The starting design is a 74-residue minibinder that lays two helices against a largely helical surface of a ribbon-helix-helix CopG family protein from Acidobacteriaceae. Every structure and binding outcome here comes from prediction, and none has been measured.

Target sequence: MQSGNITSAHLPQRLRGRVARTRSIGTKLTPDEERKIVAAAEEDGKAPSEWAREILLRAAVHRNSEEMERHIFTELVGLQMLLMNTLEPVLCGERLTREEAATKFRQVQKGKAAQAQELLNRRAEAKEN

Starting binder sequence: MNKKEILEQLELIKDVLESELEDLIEEYDEVAEEAIEEDSPELEKELQELKVQIAFNKIIIAIYDKVIKEIKND

Co-folded model of the target and the binder:
Amino acid sequence: MQSGNITSAHLPQRLRGRVARTRSIGTKLTPDEERKIVAAAEEDGKAPSEWAREILLRAAVHRNSEEMERHIFTELVGLQMLLMNTLEPVLCGERLTREEAATKFRQVQKGKAAQAQELLNRRAEAKEN
Amino acid sequence: MNKKEILEQLELIKDVLESELEDLIEEYDEVAEEAIEEDSPELEKELQELKVQIAFNKIIIAIYDKVIKEIKND
Repeated sequence: MQSGNITSAHLPQRLRGRVARTRSIGTKLTPDEERKIVAAAEEDGKAPSEWAREILLRAAVHRNSEEMERHIFTELVGLQMLLMNTLEPVLCGERLTREEAATKFRQVQKGKAAQAQELLNRRAEAKEN
Repeated sequence: MNKKEILEQLELIKDVLESELEDLIEEYDEVAEEAIEEDSPELEKELQELKVQIAFNKIIIAIYDKVIKEIKND
């Protein structure tokens, strides 16, 4: 039985002026999938349907933000690489020419994306164990 | 290396980083000028990525500045 078209005229005075939630999207879950979702919602202190709504809206709004987050992570890795390849060696007594320093900078720029991906791979492997 | 030599090396690396920052800012300005003429999602993405790169380059330079100051005060 569907009842999706309740007008505001049928609502108590305190609820008028709020946007009612009148639509739903459904999907079928296995028992294991349901248990995982319920557990995640309980960890956040939320009803499963509320948790799911928030996750879906977050995903819909931030669909392209994952690319920027990955770019920021890549730049953080580049920062780490540059400090380890220039600052630490100098403090330990290594001498660099200007050309060598510039070369190290360029090598970091070339390699930071691959290193960032490698670090993400290691975290995925650690979670499986 | 002694303290003076370490400071000279840190200043040299910082100067290279400042030169790279100037190049990044110039690239940003060039892409921004192109973006005025063309409303392109690709150009807007490039501007945002350059903005992040510039911010991290400034952070690296600030780290070098802090290290140099701490060594001078030691």

The binder's first helix follows the target from V90 to F105. Its Q9 hydrogen-bonds to the backbone of target L96, its L10, I13, V16 and L17 make nonpolar contacts, and its E5 and D15 form salt bridges with target R95 and R98. The second helix covers the target from M68 to L87, using binder E49, V52, Q53, F56, I60, I63, Y64 and V67. Each step makes one or more substitutions in the parent, the best design so far, and is compared with it.

Is the F56Y variant predicted to outperform the parent at binding? No, it underperforms and is set aside. Binder F56, on the second helix, rests against target I72, E75 and L76. Tyrosine keeps E75 and L76 but trades I72 for L79. Its added hydroxyl may shift the ring within this mostly nonpolar patch, at least in this parent.

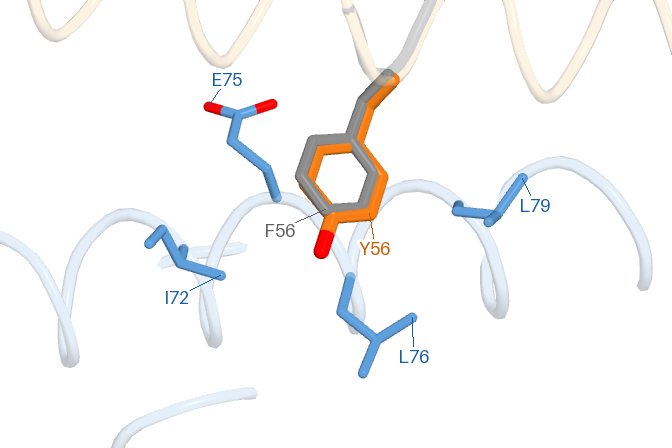
F56Y beside target I72, E75, L76 and L79, with the old side chain in gray, the new one in orange and target residues in blue. Dashes in these pictures mark polar contacts in a single prediction; the description keeps to bonds found in a majority of the models.

Is the predicted effect of E5Q+I6F+I13S+D15K on affinity positive, negative, or null? Strongly negative, and the variant cannot be placed reliably on the target. These first-helix substitutions remove the charge that pairs with target R95, add a ring near V90 and L91, shrink the side chain touching T86 and L96, and put a positive charge by R98. Their separate costs are unknown.

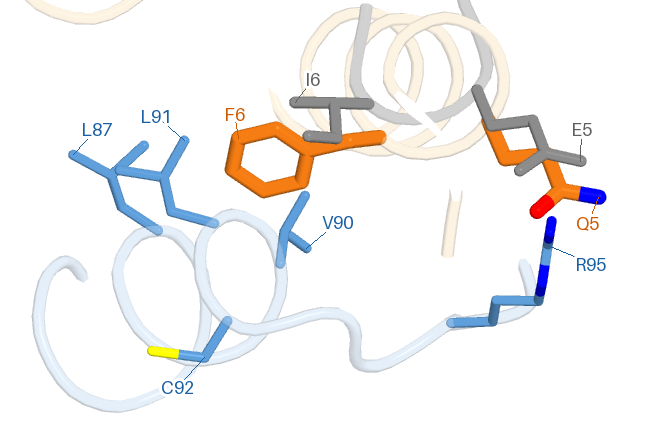
I6F and E5Q, laid onto the parent's pose, near target V90, L91 and R95.

Does V16E make the modelled binder–target association less stable? Yes, far less stable, with no dependable bound structure. Binder V16 fits against target R98, A101 and A102. Although the arginine might seem to invite an acid, the alanines offer a small nonpolar surface where a longer, charged side chain is probably hard to bury.

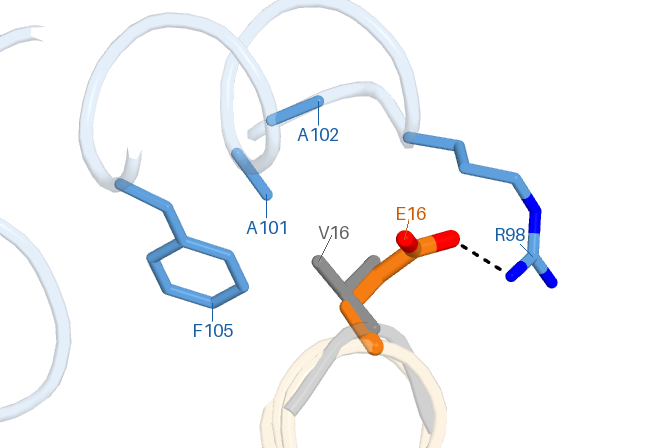
V16E among target R98, A101, A102 and F105.

Should D15S outperform the parent in predicted binding? No, they perform alike, and the parent stays. Binder D15 forms a salt bridge with target R98, which serine only grazes. The ion pair appears dispensable, perhaps because water competes well for both charges.

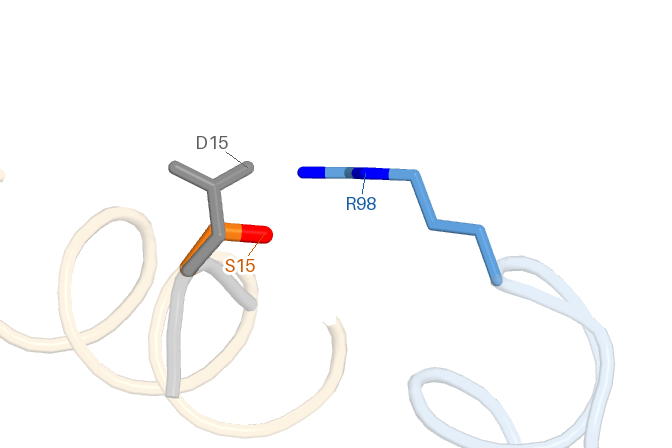
D15S next to target R98.

Is the computed effect of Q9E on affinity positive, negative, or null? Strongly negative, leaving the binder's position uncertain. Binder Q9 lies against target V90, R95 and L96 and hydrogen-bonds to the L96 backbone. Glutamate has nearly the same shape but lacks the amide's hydrogen-bond donor and brings a charge. Either could be the problem, despite the nearby arginine.

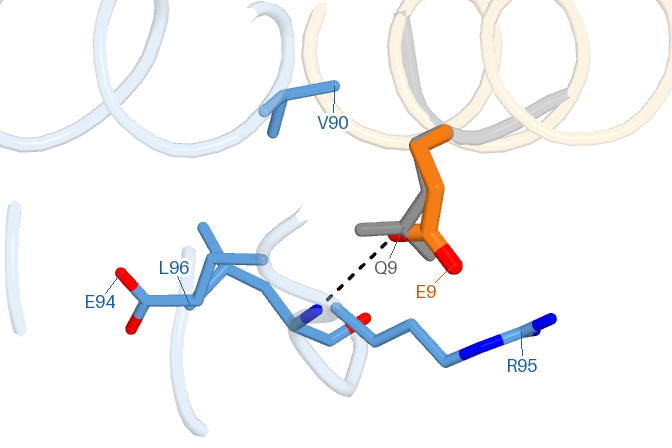
Q9E by target V90, E94, R95 and L96.

Is K45I+E49R+N57R+Y64I expected to make the association less stable? Yes, much less stable, and no trustworthy complex emerges. On the binder's second helix, K45 and N57 only brush target E67 and F105, while E49 hydrogen-bonds through its backbone to H71. Binder Y64 hydrogen-bonds to target T86 and the L87 backbone, which an isoleucine side chain cannot do. That loss is a plausible cause, but it is not tested alone.

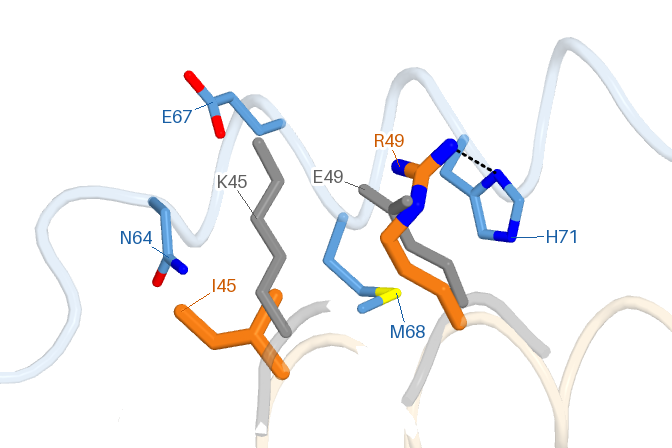
E49R and K45I near target N64, E67, M68 and H71.

Does the D15E+E49M+F56L+I63F variant outperform the parent in modelled binding? No, it underperforms badly and has no reliable placement. The acid facing target R98 lengthens, the residue at H71 turns nonpolar, the ring against I72, E75 and L76 is lost, and a new ring appears by L83. Moving bulk around may spoil the second helix's fit, though no one substitution can be blamed.

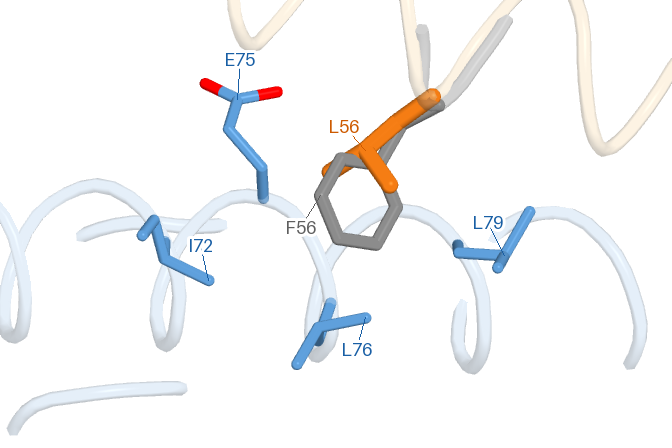
F56L beside target I72, E75, L76 and L79.

Is the effect of V52S on predicted affinity positive, negative, or null? Negative. Binder V52 nestles among target M68, H71, I72 and E75. Serine keeps only H71, to which it forms a hydrogen bond. The new bond apparently does not repay the lost nonpolar contact, so valine stays.

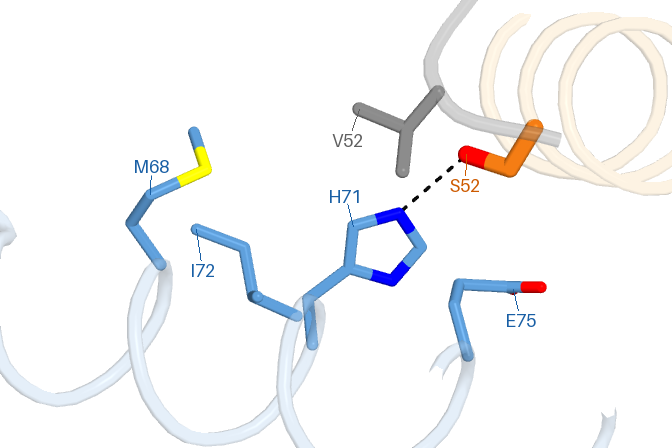
V52S among target M68, H71, I72 and E75.

Does Q9S make the predicted association less stable? Yes, far less stable, and the binding arrangement becomes unclear. Serine is probably too short to reproduce binder Q9's bond to the target L96 backbone or its contact with V90 and R95. Since neutral serine fares as poorly as glutamate, the amide itself seems to matter.

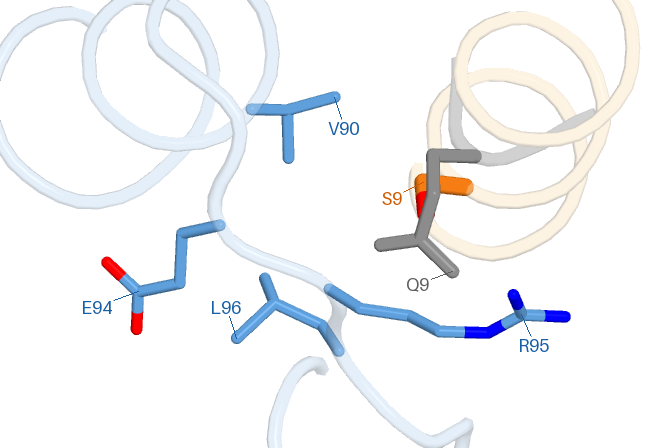
Q9S by target V90, E94, R95 and L96.

Is L17V expected to outperform the parent at binding? No, it underperforms. Both side chains at this first-helix position touch target F105, and the salt bridge from binder D15 to target R98 disappears. D15S gives up that bridge at no evident cost, so a likelier explanation is that valine fills less space and suits a helix less well.

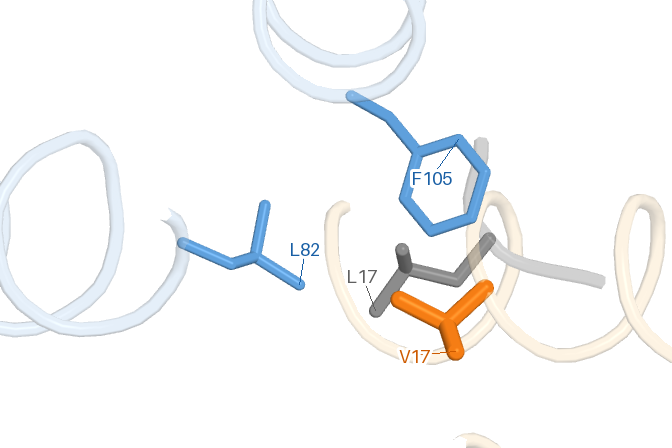
L17V near target L82 and F105.

Is the modelled effect of E20G+K45F+I59M+I60Q on affinity positive, negative, or null? Null, so the parent stands. Binder G20 nearly loses target F105 and Q60 keeps L82 but not L79, whereas F45 spreads over E67, M68 and H71. M59, like the isoleucine before it, hardly reaches target L79.

Elsewhere, binder V16, L17 and S19 gain contacts with target F105, L82 and R98 respectively, while binder D15 loses its salt bridge and I63 leaves target L83. Gains and losses may cancel.

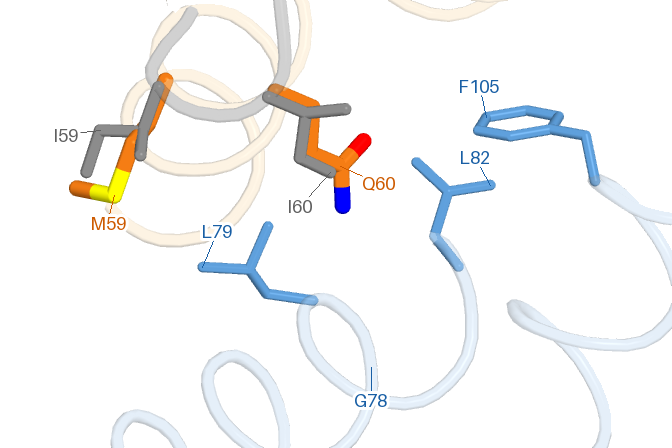
I60Q and I59M near target G78, L79, L82 and F105.

Does I6A+E38G+V52A+I60Q make the computed association less stable? Yes, much less stable, with no convincing bound model. Binder I6 only skims target V90 and L91, and E38 sits in a loop without lasting target contact. The other two substitutions thin the nonpolar face against target M68, I72, L79 and L82. V52A is a suspect, given the cost of serine there, but it is not isolated.

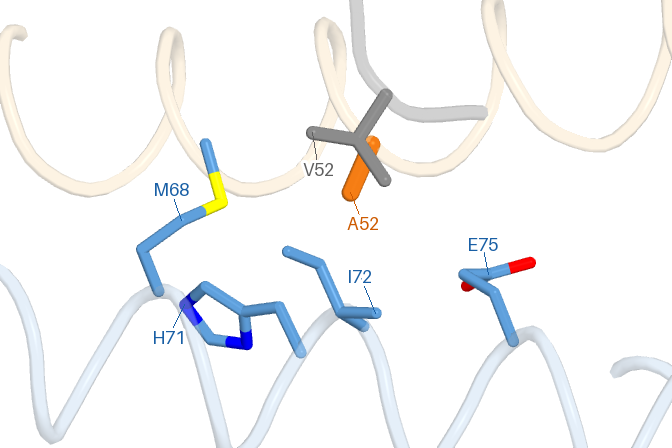
V52A among target M68, H71, I72 and E75.

Is the I6K variant predicted to outperform the parent at binding? Yes, it outperforms and becomes the new parent. Where binder I6 hardly meets target V90 and L91, lysine lies along L91 and hydrogen-bonds to its backbone. L91 ends a helix, where exposed backbone carbonyls suit a positive amine, which may explain the gain. Binder E5 also settles against target R95, and F56 reaches L79.

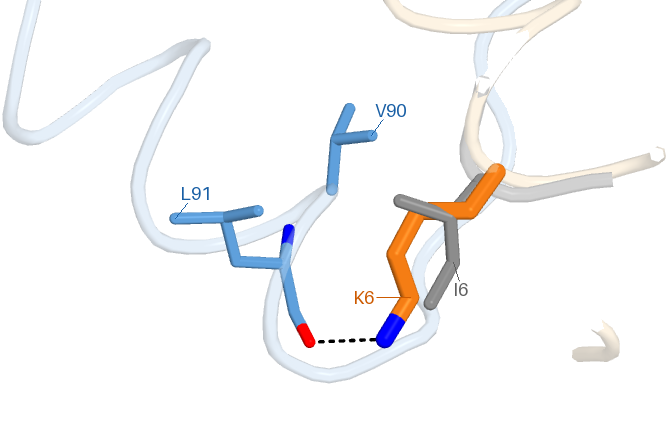
I6K beside target V90 and L91.

Is the expected effect of Q9S+E20Q+E49Y+F56L on affinity positive, negative, or null? Strongly negative, without a credible placement. Binder E20 has no persistent contact in this parent, E49 meets target H71, and F56 covers I72, E75, L76 and L79. Losing the amide that binds the target L96 backbone could be enough, since Q9S alone is so damaging in the starting design. Little can be concluded about the other substitutions.

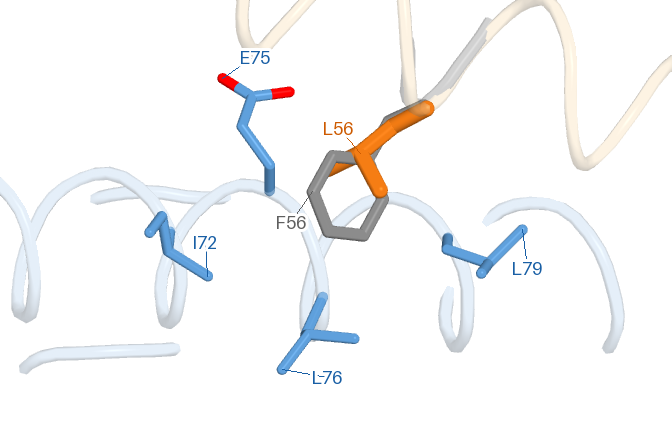
F56L, laid onto the parent's pose, beside target I72, E75, L76 and L79.

Is M1S predicted to make the association less stable? No, stability is about the same, and methionine stays. At the binder's tip, M1 touches target loop residues G93 and R95, while serine holds no lasting contact. A chain end is often mobile, which may be why its contacts count for little.

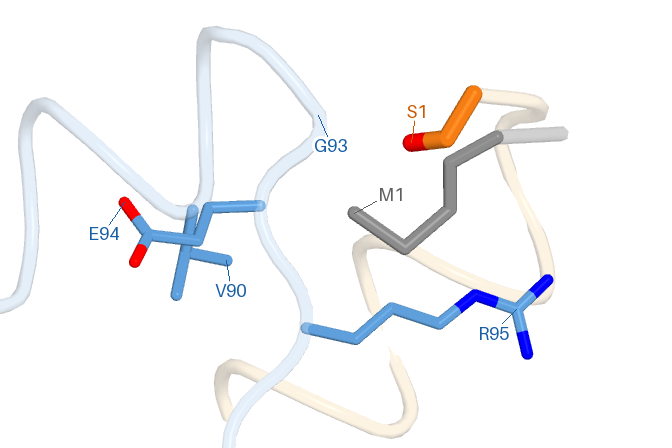
M1S near target V90, G93, E94 and R95.

Does L17F outperform the parent in computed binding? Yes, it outperforms and is carried forward alongside I6K. Binder L17 touches only target F105, but phenylalanine also reaches L82 and T86. Together with the poorer valine result, this suggests a space that rewards a large nonpolar side chain. Farther along, binder E49 swaps its backbone hydrogen bond to target H71 for a side-chain one, and V52 loses touch with H71.

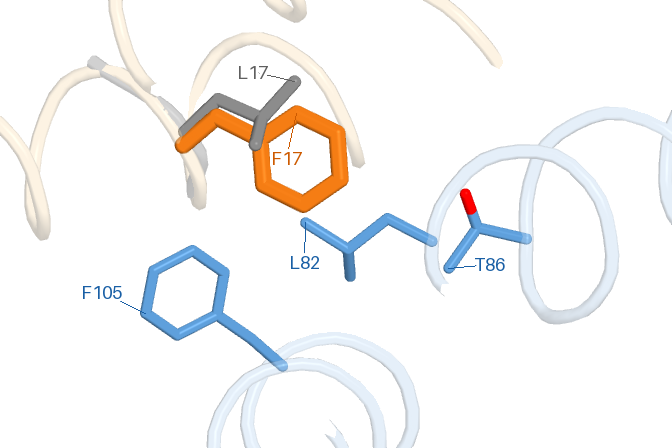
L17F among target L82, T86 and F105.

Is the predicted effect of Q9N+D29N+N57T+I60L on affinity positive, negative, or null? Positive, and all four substitutions enter the parent. Binder N9 preserves the hydrogen bond to the target L96 backbone, fitting the idea that an amide is what counts. T57 rests on target F105, which asparagine only brushed, and L60 keeps L79 while exchanging L83 for L82 and F105. Binder position 29 stays clear of the target.

Binder Q53 gains a hydrogen bond to target Q109, and I13 moves from T86 to A101. Binder M1 loses target V90, and E5 loses its salt bridge to R95. Fuller enclosure of F105 is a plausible source of the improvement, but the credit belongs to the set.

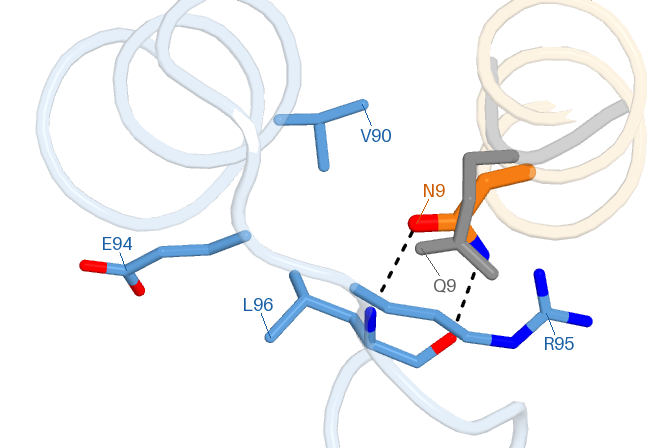
Q9N by target V90, E94, R95 and L96.

Does F56Y make the modelled association less stable in this parent? No, stability is about the same, so phenylalanine stays. Both rings contact target I72, E75, L76 and L79. In the starting design tyrosine loses I72 and costs predicted affinity, so its effect seems to depend on how the surrounding interface seats the ring.

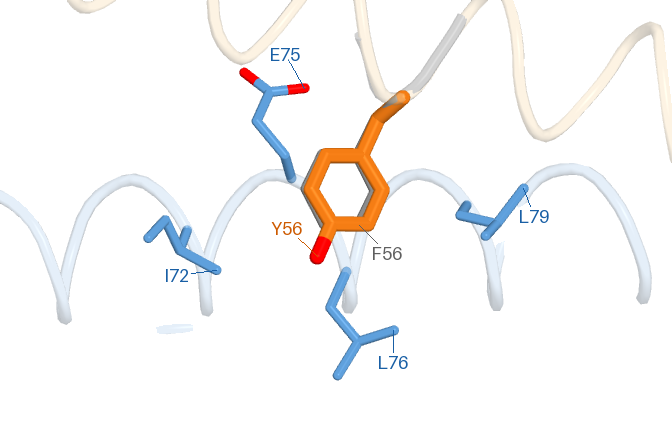
F56Y beside target I72, E75, L76 and L79.

Is the F56R variant predicted to outperform the parent at binding? No, they perform alike, and the parent is kept. Arginine gives up target I72 and L76, retains E75 and L79, and adds a salt bridge to E75 and a hydrogen bond to Q109. It also comes close to the like charge of target K112, and binder L60 loses target F105. The polar gains appear to offset these costs.

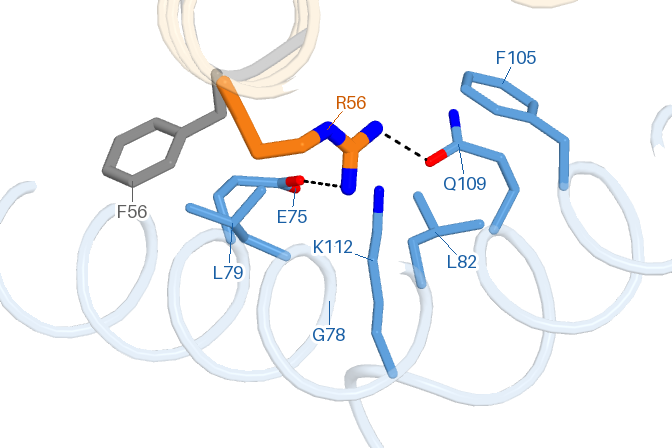
F56R near target E75, L79, F105, Q109 and K112.

The best design overall carries I6K+Q9N+L17F+D29N+N57T+I60L. It is predicted to bind far better than the starting design, and its interface is modelled with confidence.

Final binder sequence: MNKKEKLENLELIKDVFESELEDLIEEYNEVAEEAIEEDSPELEKELQELKVQIAFTKILIAIYDKVIKEIKND

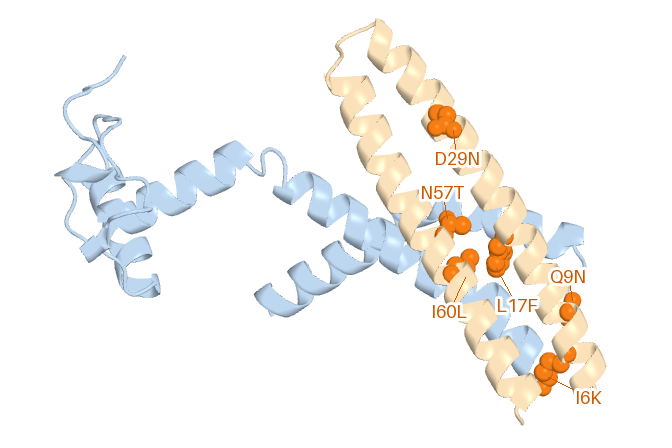
The final complex, with the target in pale blue, the binder in pale orange and the side chains that differ from the start as orange spheres.

On the binder's first helix, the predictions favor side chains that reach the target's backbone: lysine at 6 for L91, and glutamine or asparagine at 9 for L96. They favor compact, nonpolar valine at 16 against target A101 and A102, and a large aromatic at 17 against T86 and F105.

On the second helix, they favor valine at 52 against target M68 and I72. The threonine at 57 and leucine at 60 that flank target F105 have support only as part of a group. Phenylalanine suits position 56, although tyrosine and arginine match it in the final setting. Binder I13, I63 and Y64 keep contacting the target but are never varied alone, so their needs are less certain. The contacts of binder M1 and D15 appear optional.

The predictions argue against glutamate or serine at binder position 9, an acid at 16, a smaller side chain at 17 and a small polar one at 52. A nearby target arginine is not reason enough to add a negative charge, and a new hydrogen bond may not make up for lost nonpolar contact.